Designing a nanobody against the BON domain of DolP

An exposed β-sheet poses an awkward chemical problem: nonpolar side chains lie among polar and charged ones, and a binder must cover the former without leaving the latter short of partners. Here the sheet belongs to a BON domain of DolP, an outer membrane lipoprotein of Escherichia coli. All structures and binding outcomes below come from computer prediction, with nothing measured.

Target sequence: DDGTLEVRVNSALSKDEQIKKEARINVTAYQGKVLLVGQSPNAELSARAKQIAMGVDGANEVYNEIRQGQ

Starting nanobody: EVQLVESGGGLVQAGGSLRLFCAASGFTSDDAVYAWLRQAPGKRREWVATILDPRRINYADSVKDRFTISRDNAKNTVSLQMNSLKPEDTAIYFCARYDFRRRPGSDGLNSYWGQGTQVTVSS

Numbering runs sequentially along each chain, without an antibody scheme. At the start, binder Val33, Leu52, Tyr98 and Phe100 cover target Thr28, Tyr30, Leu35 and Val37 between them, while binder Thr50 and Asn58 hydrogen-bond to target Asn26. Every mutation is made in the binder, and each mutant is built from and compared with the reference, the best design so far.

1. With histidine in place of Thr50 in CDR2 and tyrosine in place of Phe100 in CDR3, predicted affinity falls sharply. In the reference, Thr50 bonds to target Asn26, and Phe100 rests against target Tyr30, Lys33 and Leu35. The mutant cannot be placed reliably. Either larger side chain might crowd the sheet, but their effects cannot be separated.

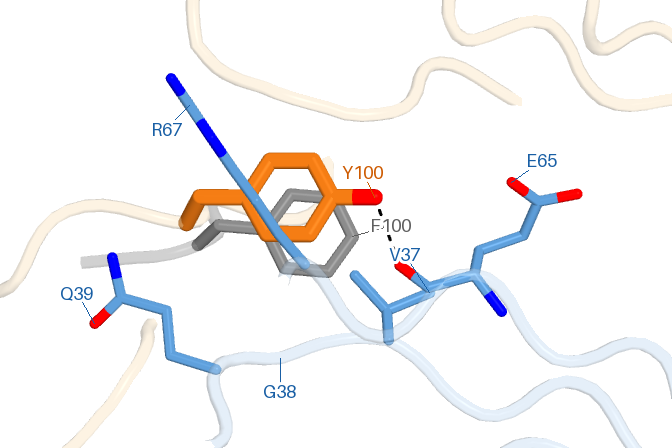
Tyrosine (orange, new) in place of Phe100 (gray, old, overlaid on the new pose), with target Val37, Gln39, Glu65 and Arg67 in blue. Each close-up shows one of several predicted models, with close polar atoms joined by dashes; a bond that most other predictions lack is treated as absent in the text.

2. Alanine in place of Leu52, aspartate in place of Pro54, proline in place of Arg103 and aspartate in place of Ser111 together lower predicted affinity. Leu52 covers target Thr28 and Tyr30, which alanine hardly reaches. Asp111 forms a salt bridge with target Arg67 but also approaches the negative target Glu65. Positions 54 and 103 make no lasting contact in either form, so lost packing and charge repulsion are plausible costs.

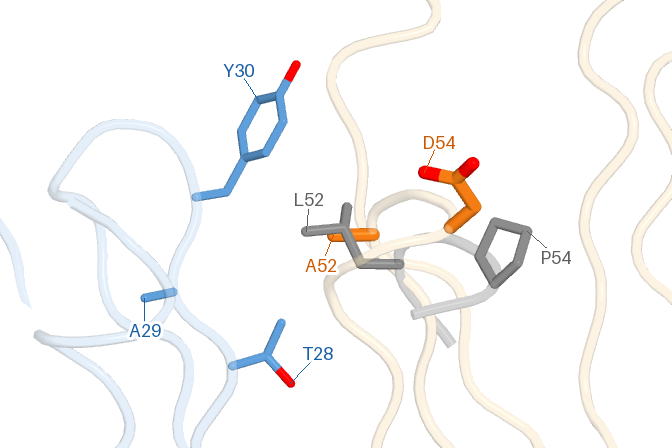
Alanine in place of Leu52 and aspartate in place of Pro54, with target Thr28, Ala29 and Tyr30.

3. This mutant has asparagine in place of Arg56 in CDR2 and glycine in place of Asp107 in CDR3. Predicted affinity rises, and it becomes the reference. Arginine's salt bridges to target Asp2 and Glu6, and its bond to the backbone of target Ala29, give way to a hydrogen bond from asparagine to Glu6. Gly107 grazes target Tyr63, where aspartate had no stable contact. Exposed salt bridges often yield little because water competes for both charges, though the gain could equally come from glycine letting CDR3 settle.

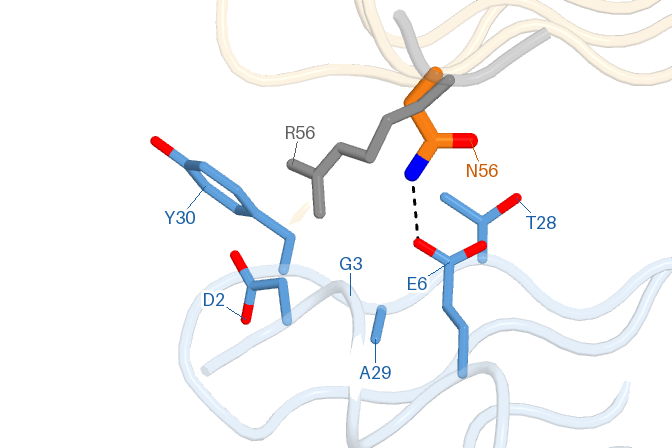
Asparagine in place of Arg56, with target Asp2, Glu6 and Ala29.

4. With alanine in place of Pro104 and glutamate in place of Ser111, both in CDR3, predicted affinity drops steeply. Position 104 loses a faint contact with target Glu61. Like aspartate before it, Glu111 pairs with target Arg67 while sitting near target Glu65. Repulsion may offset the salt bridge, and removing proline may also loosen the loop.

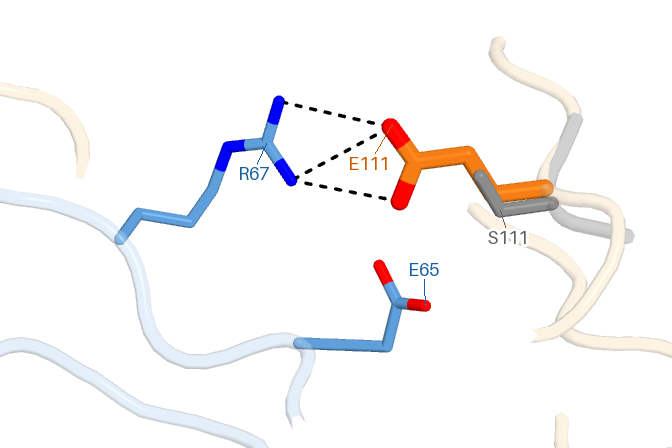
Glutamate in place of Ser111, with target Glu65 and Arg67.

5. Phenylalanine in place of Val33, in CDR1, causes a large fall in predicted affinity. Valine fits against target Thr28 and Leu35, whereas the mutant has no dependable binding position. This mutation comes alone, so the loss belongs to it. The likely reason is size: both residues are hydrophobic, but a ring needs much more room.

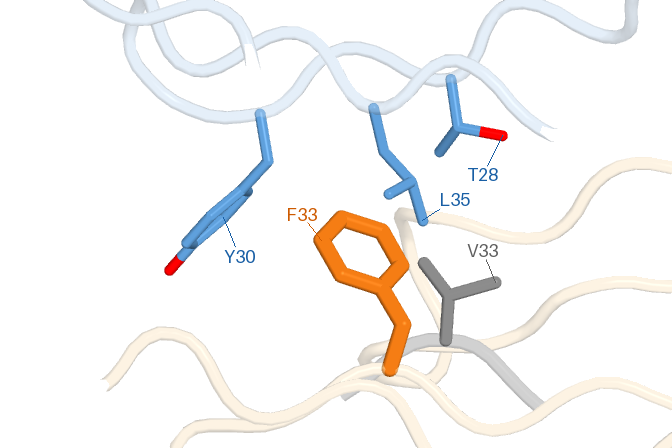
Phenylalanine in place of Val33, with target Thr28, Tyr30 and Leu35.

6. The mutations are glutamate in place of Asp31, valine in place of Leu52, aspartate in place of Phe100 and tyrosine in place of Ser111. Predicted affinity falls a long way, and the complex becomes too uncertain to read. In the reference, Asp31, Leu52 and Phe100 all touch target Tyr30, so its surroundings change on several sides at once. A charge replacing the phenyl ring beside target Leu35 looks costly, but is not tested alone.

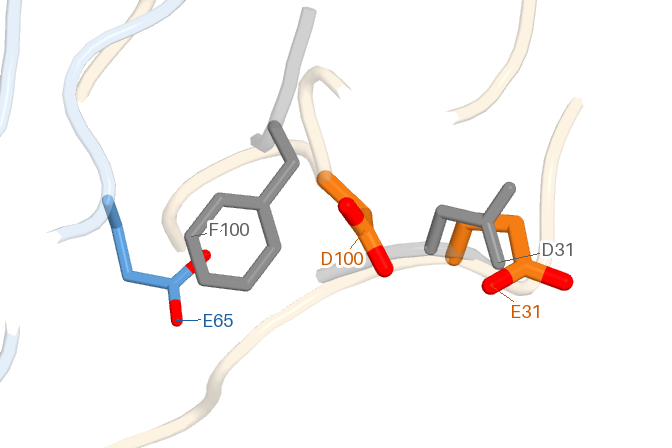
Aspartate in place of Phe100 and glutamate in place of Asp31, overlaid in the new pose with target Glu65.

7. Arginine in place of Leu109, in CDR3, makes predicted affinity fall. Leucine lies against target Leu35 and Tyr63, while arginine finds no lasting partner. The nanobody shifts, and its Asp31 loses the hydrogen bond to target Tyr30. A charged group probably cannot repay the cost of shedding water on this nonpolar patch.

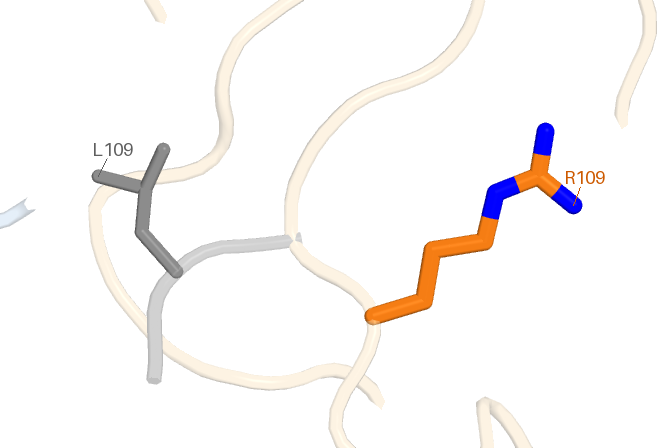
Arginine in place of Leu109, with the old binder overlaid on the new pose.

8. Isoleucine in place of Leu109 raises predicted affinity and is carried into the reference. The side chain keeps its contact with target Tyr63 and trades target Leu35 for Glu65. Set beside arginine, this suggests that the position suits a nonpolar residue, although the contacts do not explain why one isomer does better.

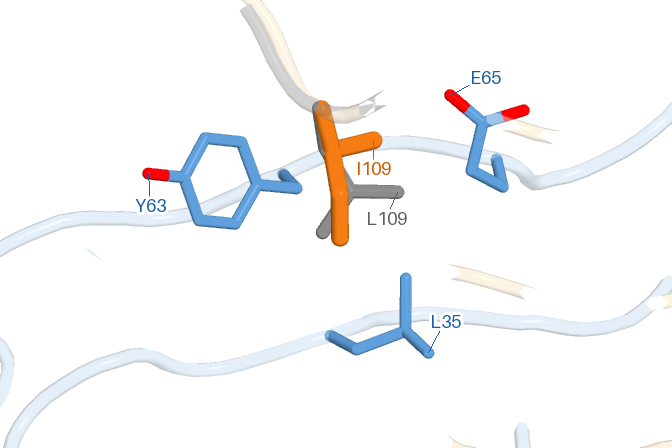
Isoleucine in place of Leu109, with target Leu35, Tyr63 and Glu65.

9. With serine in place of Ala32, leucine in place of Arg101, leucine in place of Ile109 and alanine in place of Ser111, predicted affinity rises. All four enter the reference. Unlike the arginine, Leu101 makes a backbone hydrogen bond to target Lys33, as binder Phe100 gives one up. Leu109 regains target Leu35, Ser32 stays out of steady contact, and Ala111 only brushes target Glu65. The binder's unchanged Gly105 gains backbone bonds to target Glu61 and Tyr63. CDR3 seems better seated as a whole, and no single mutation can take the credit.

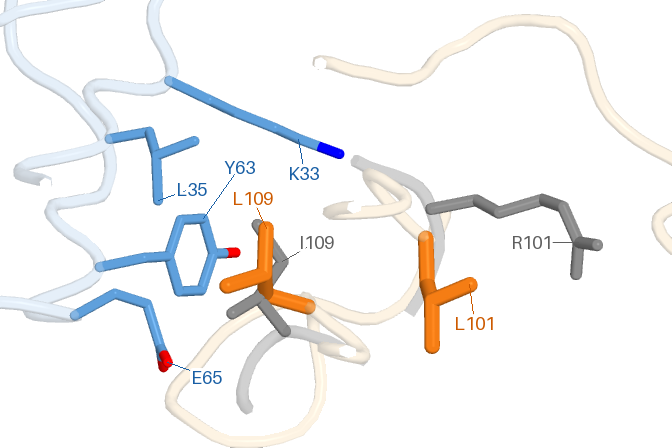
Leucine in place of both Ile109 and Arg101, with target Lys33, Leu35, Tyr63 and Glu65.

10. Tyrosine in place of Asn58 and tyrosine in place of Gly108 send predicted affinity far down. Asn58 in CDR2 hydrogen-bonds to target Asn26, and Gly108 in CDR3 lies just within reach of target Tyr63. No trustworthy arrangement emerges for the mutant, perhaps because one or both rings lack room.

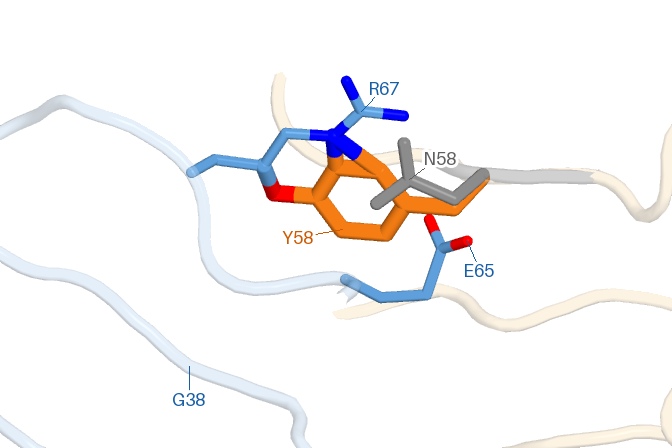
Tyrosine in place of Asn58, overlaid in the new pose with target Gly38, Glu65 and Arg67.

11. With arginine in place of Gly105, predicted affinity declines. Glycine's backbone bonds to target Glu61 and Tyr63 disappear, and arginine makes no stable contact in return. Binder Leu101 also loses its bond to target Lys33. Glycine permits close approaches and backbone angles that other residues resist, and this loop may depend on that freedom.

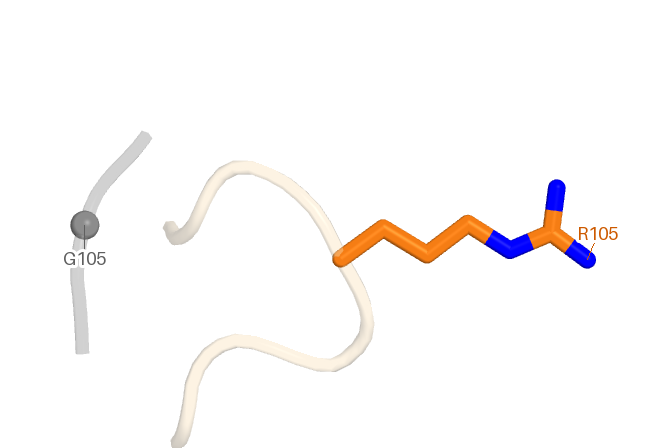
Arginine in place of Gly105, with the old binder overlaid on the new pose.

12. This mutant combines tyrosine in place of Asn58 with methionine in place of Leu109, and predicted affinity falls heavily. The mutations remove an amide bonded to target Asn26 and alter the side chain on target Leu35, Tyr63 and Glu65. The new contacts are too uncertain to assign. Both mutants with Tyr58 fare badly, which casts suspicion on it without clearing methionine.

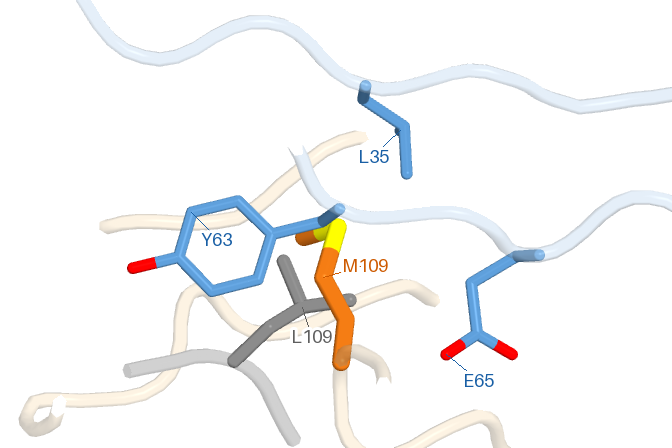
Methionine in place of Leu109, with target Leu35, Tyr63 and Glu65.

13. Alanine in place of Leu52, arginine in place of Asn56, alanine in place of Gly105 and isoleucine in place of Leu109 bring a steep fall in predicted affinity. Arg56 restores the salt bridges to target Asp2 and Glu6. However, Ala52 loses target Tyr30, Ala105 lacks glycine's backbone bonds, and Ile109 leaves target Glu65. Even a methyl group may be too much at position 105, though any of the mutations could contribute.

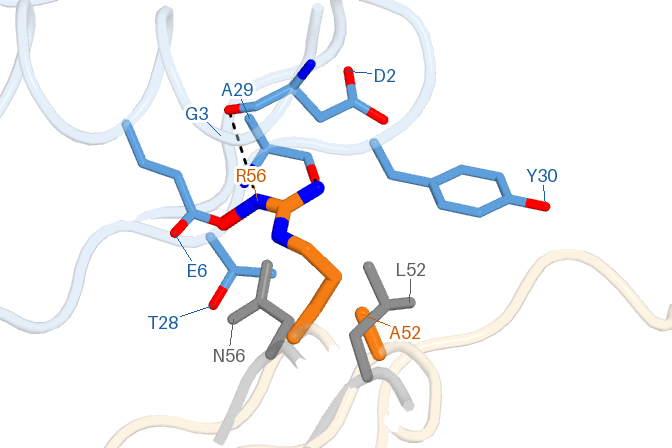
Arginine in place of Asn56 and alanine in place of Leu52, with target Asp2, Glu6, Thr28 and Tyr30.

14. The mutations are alanine in place of Ser32, arginine in place of Asn56, arginine in place of Leu101 and proline in place of Arg103. Predicted affinity drops greatly. Arg56 pairs with target Glu6, but the backbone bonds from position 101 to target Lys33 and from Gly105 to target Glu61 are lost. Pro103 gives up a light touch on target Tyr63, and position 32 still has no steady partner. The pattern suggests a disturbed CDR3.

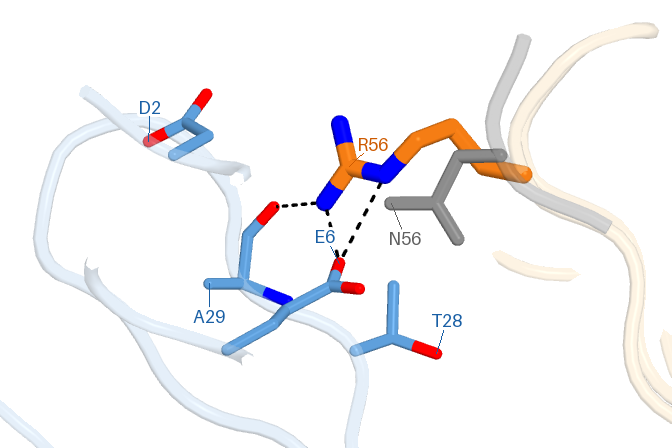
Arginine in place of Asn56, with target Asp2, Glu6, Thr28 and Ala29.

15. With arginine in place of both Asn56 and Leu101, predicted affinity falls. Arg56 again forms a salt bridge with target Glu6, while Arg101 scarcely meets target Lys33 and Gly105 loses its bond to target Glu61. The loss is smaller than in mutant 14, which suggests that Ala32, Pro103 or both add to the cost there.

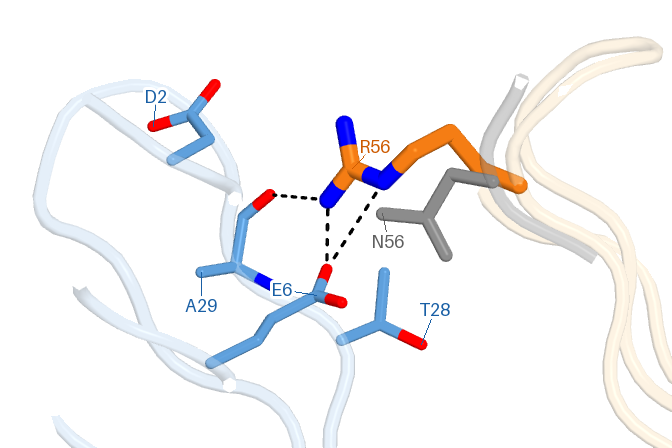
Arginine in place of Asn56, shown with target Asp2, Glu6, Thr28 and Ala29.

The best design overall is mutant 9, with a confidently modelled interface and a predicted affinity far above that of the start. It differs from the starting nanobody by Ser32, Asn56, Leu101, Gly107 and Ala111.

Final sequence: EVQLVESGGGLVQAGGSLRLFCAASGFTSDDSVYAWLRQAPGKRREWVATILDPRNINYADSVKDRFTISRDNAKNTVSLQMNSLKPEDTAIYFCARYDFLRRPGSGGLNAYWGQGTQVTVSS

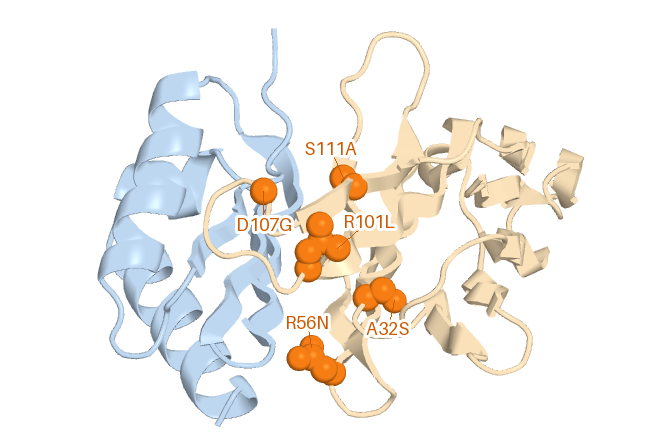
The final complex, with DolP pale blue, the nanobody pale orange and side chains that differ from the start as orange spheres.

The predictions favor a binder that covers this sheet with closely fitted nonpolar side chains. These are a compact Val33 on target Thr28 and Leu35, Leu52 and Phe100 around target Tyr30, and leucine or isoleucine at 109 against target Tyr63. Binder Trp47 and Tyr98 cover target Val37, though neither is varied. Small neutral polar groups complete the fit, with Thr50 and Asn58 at target Asn26 and Asn56 at target Glu6. In CDR3, the favored design holds the target through the backbone of Leu101 and Gly105.

The clearest things to avoid are an aromatic ring at binder position 33 and arginine at 105 or 109. Combined mutants also argue, less directly, against bulk at 50 or 58, a shorter side chain at 52, and acids at 111 beside target Glu65. Added salt bridges never accompany a rise in predicted affinity here, so preserving packing and backbone hydrogen bonds appears to matter more.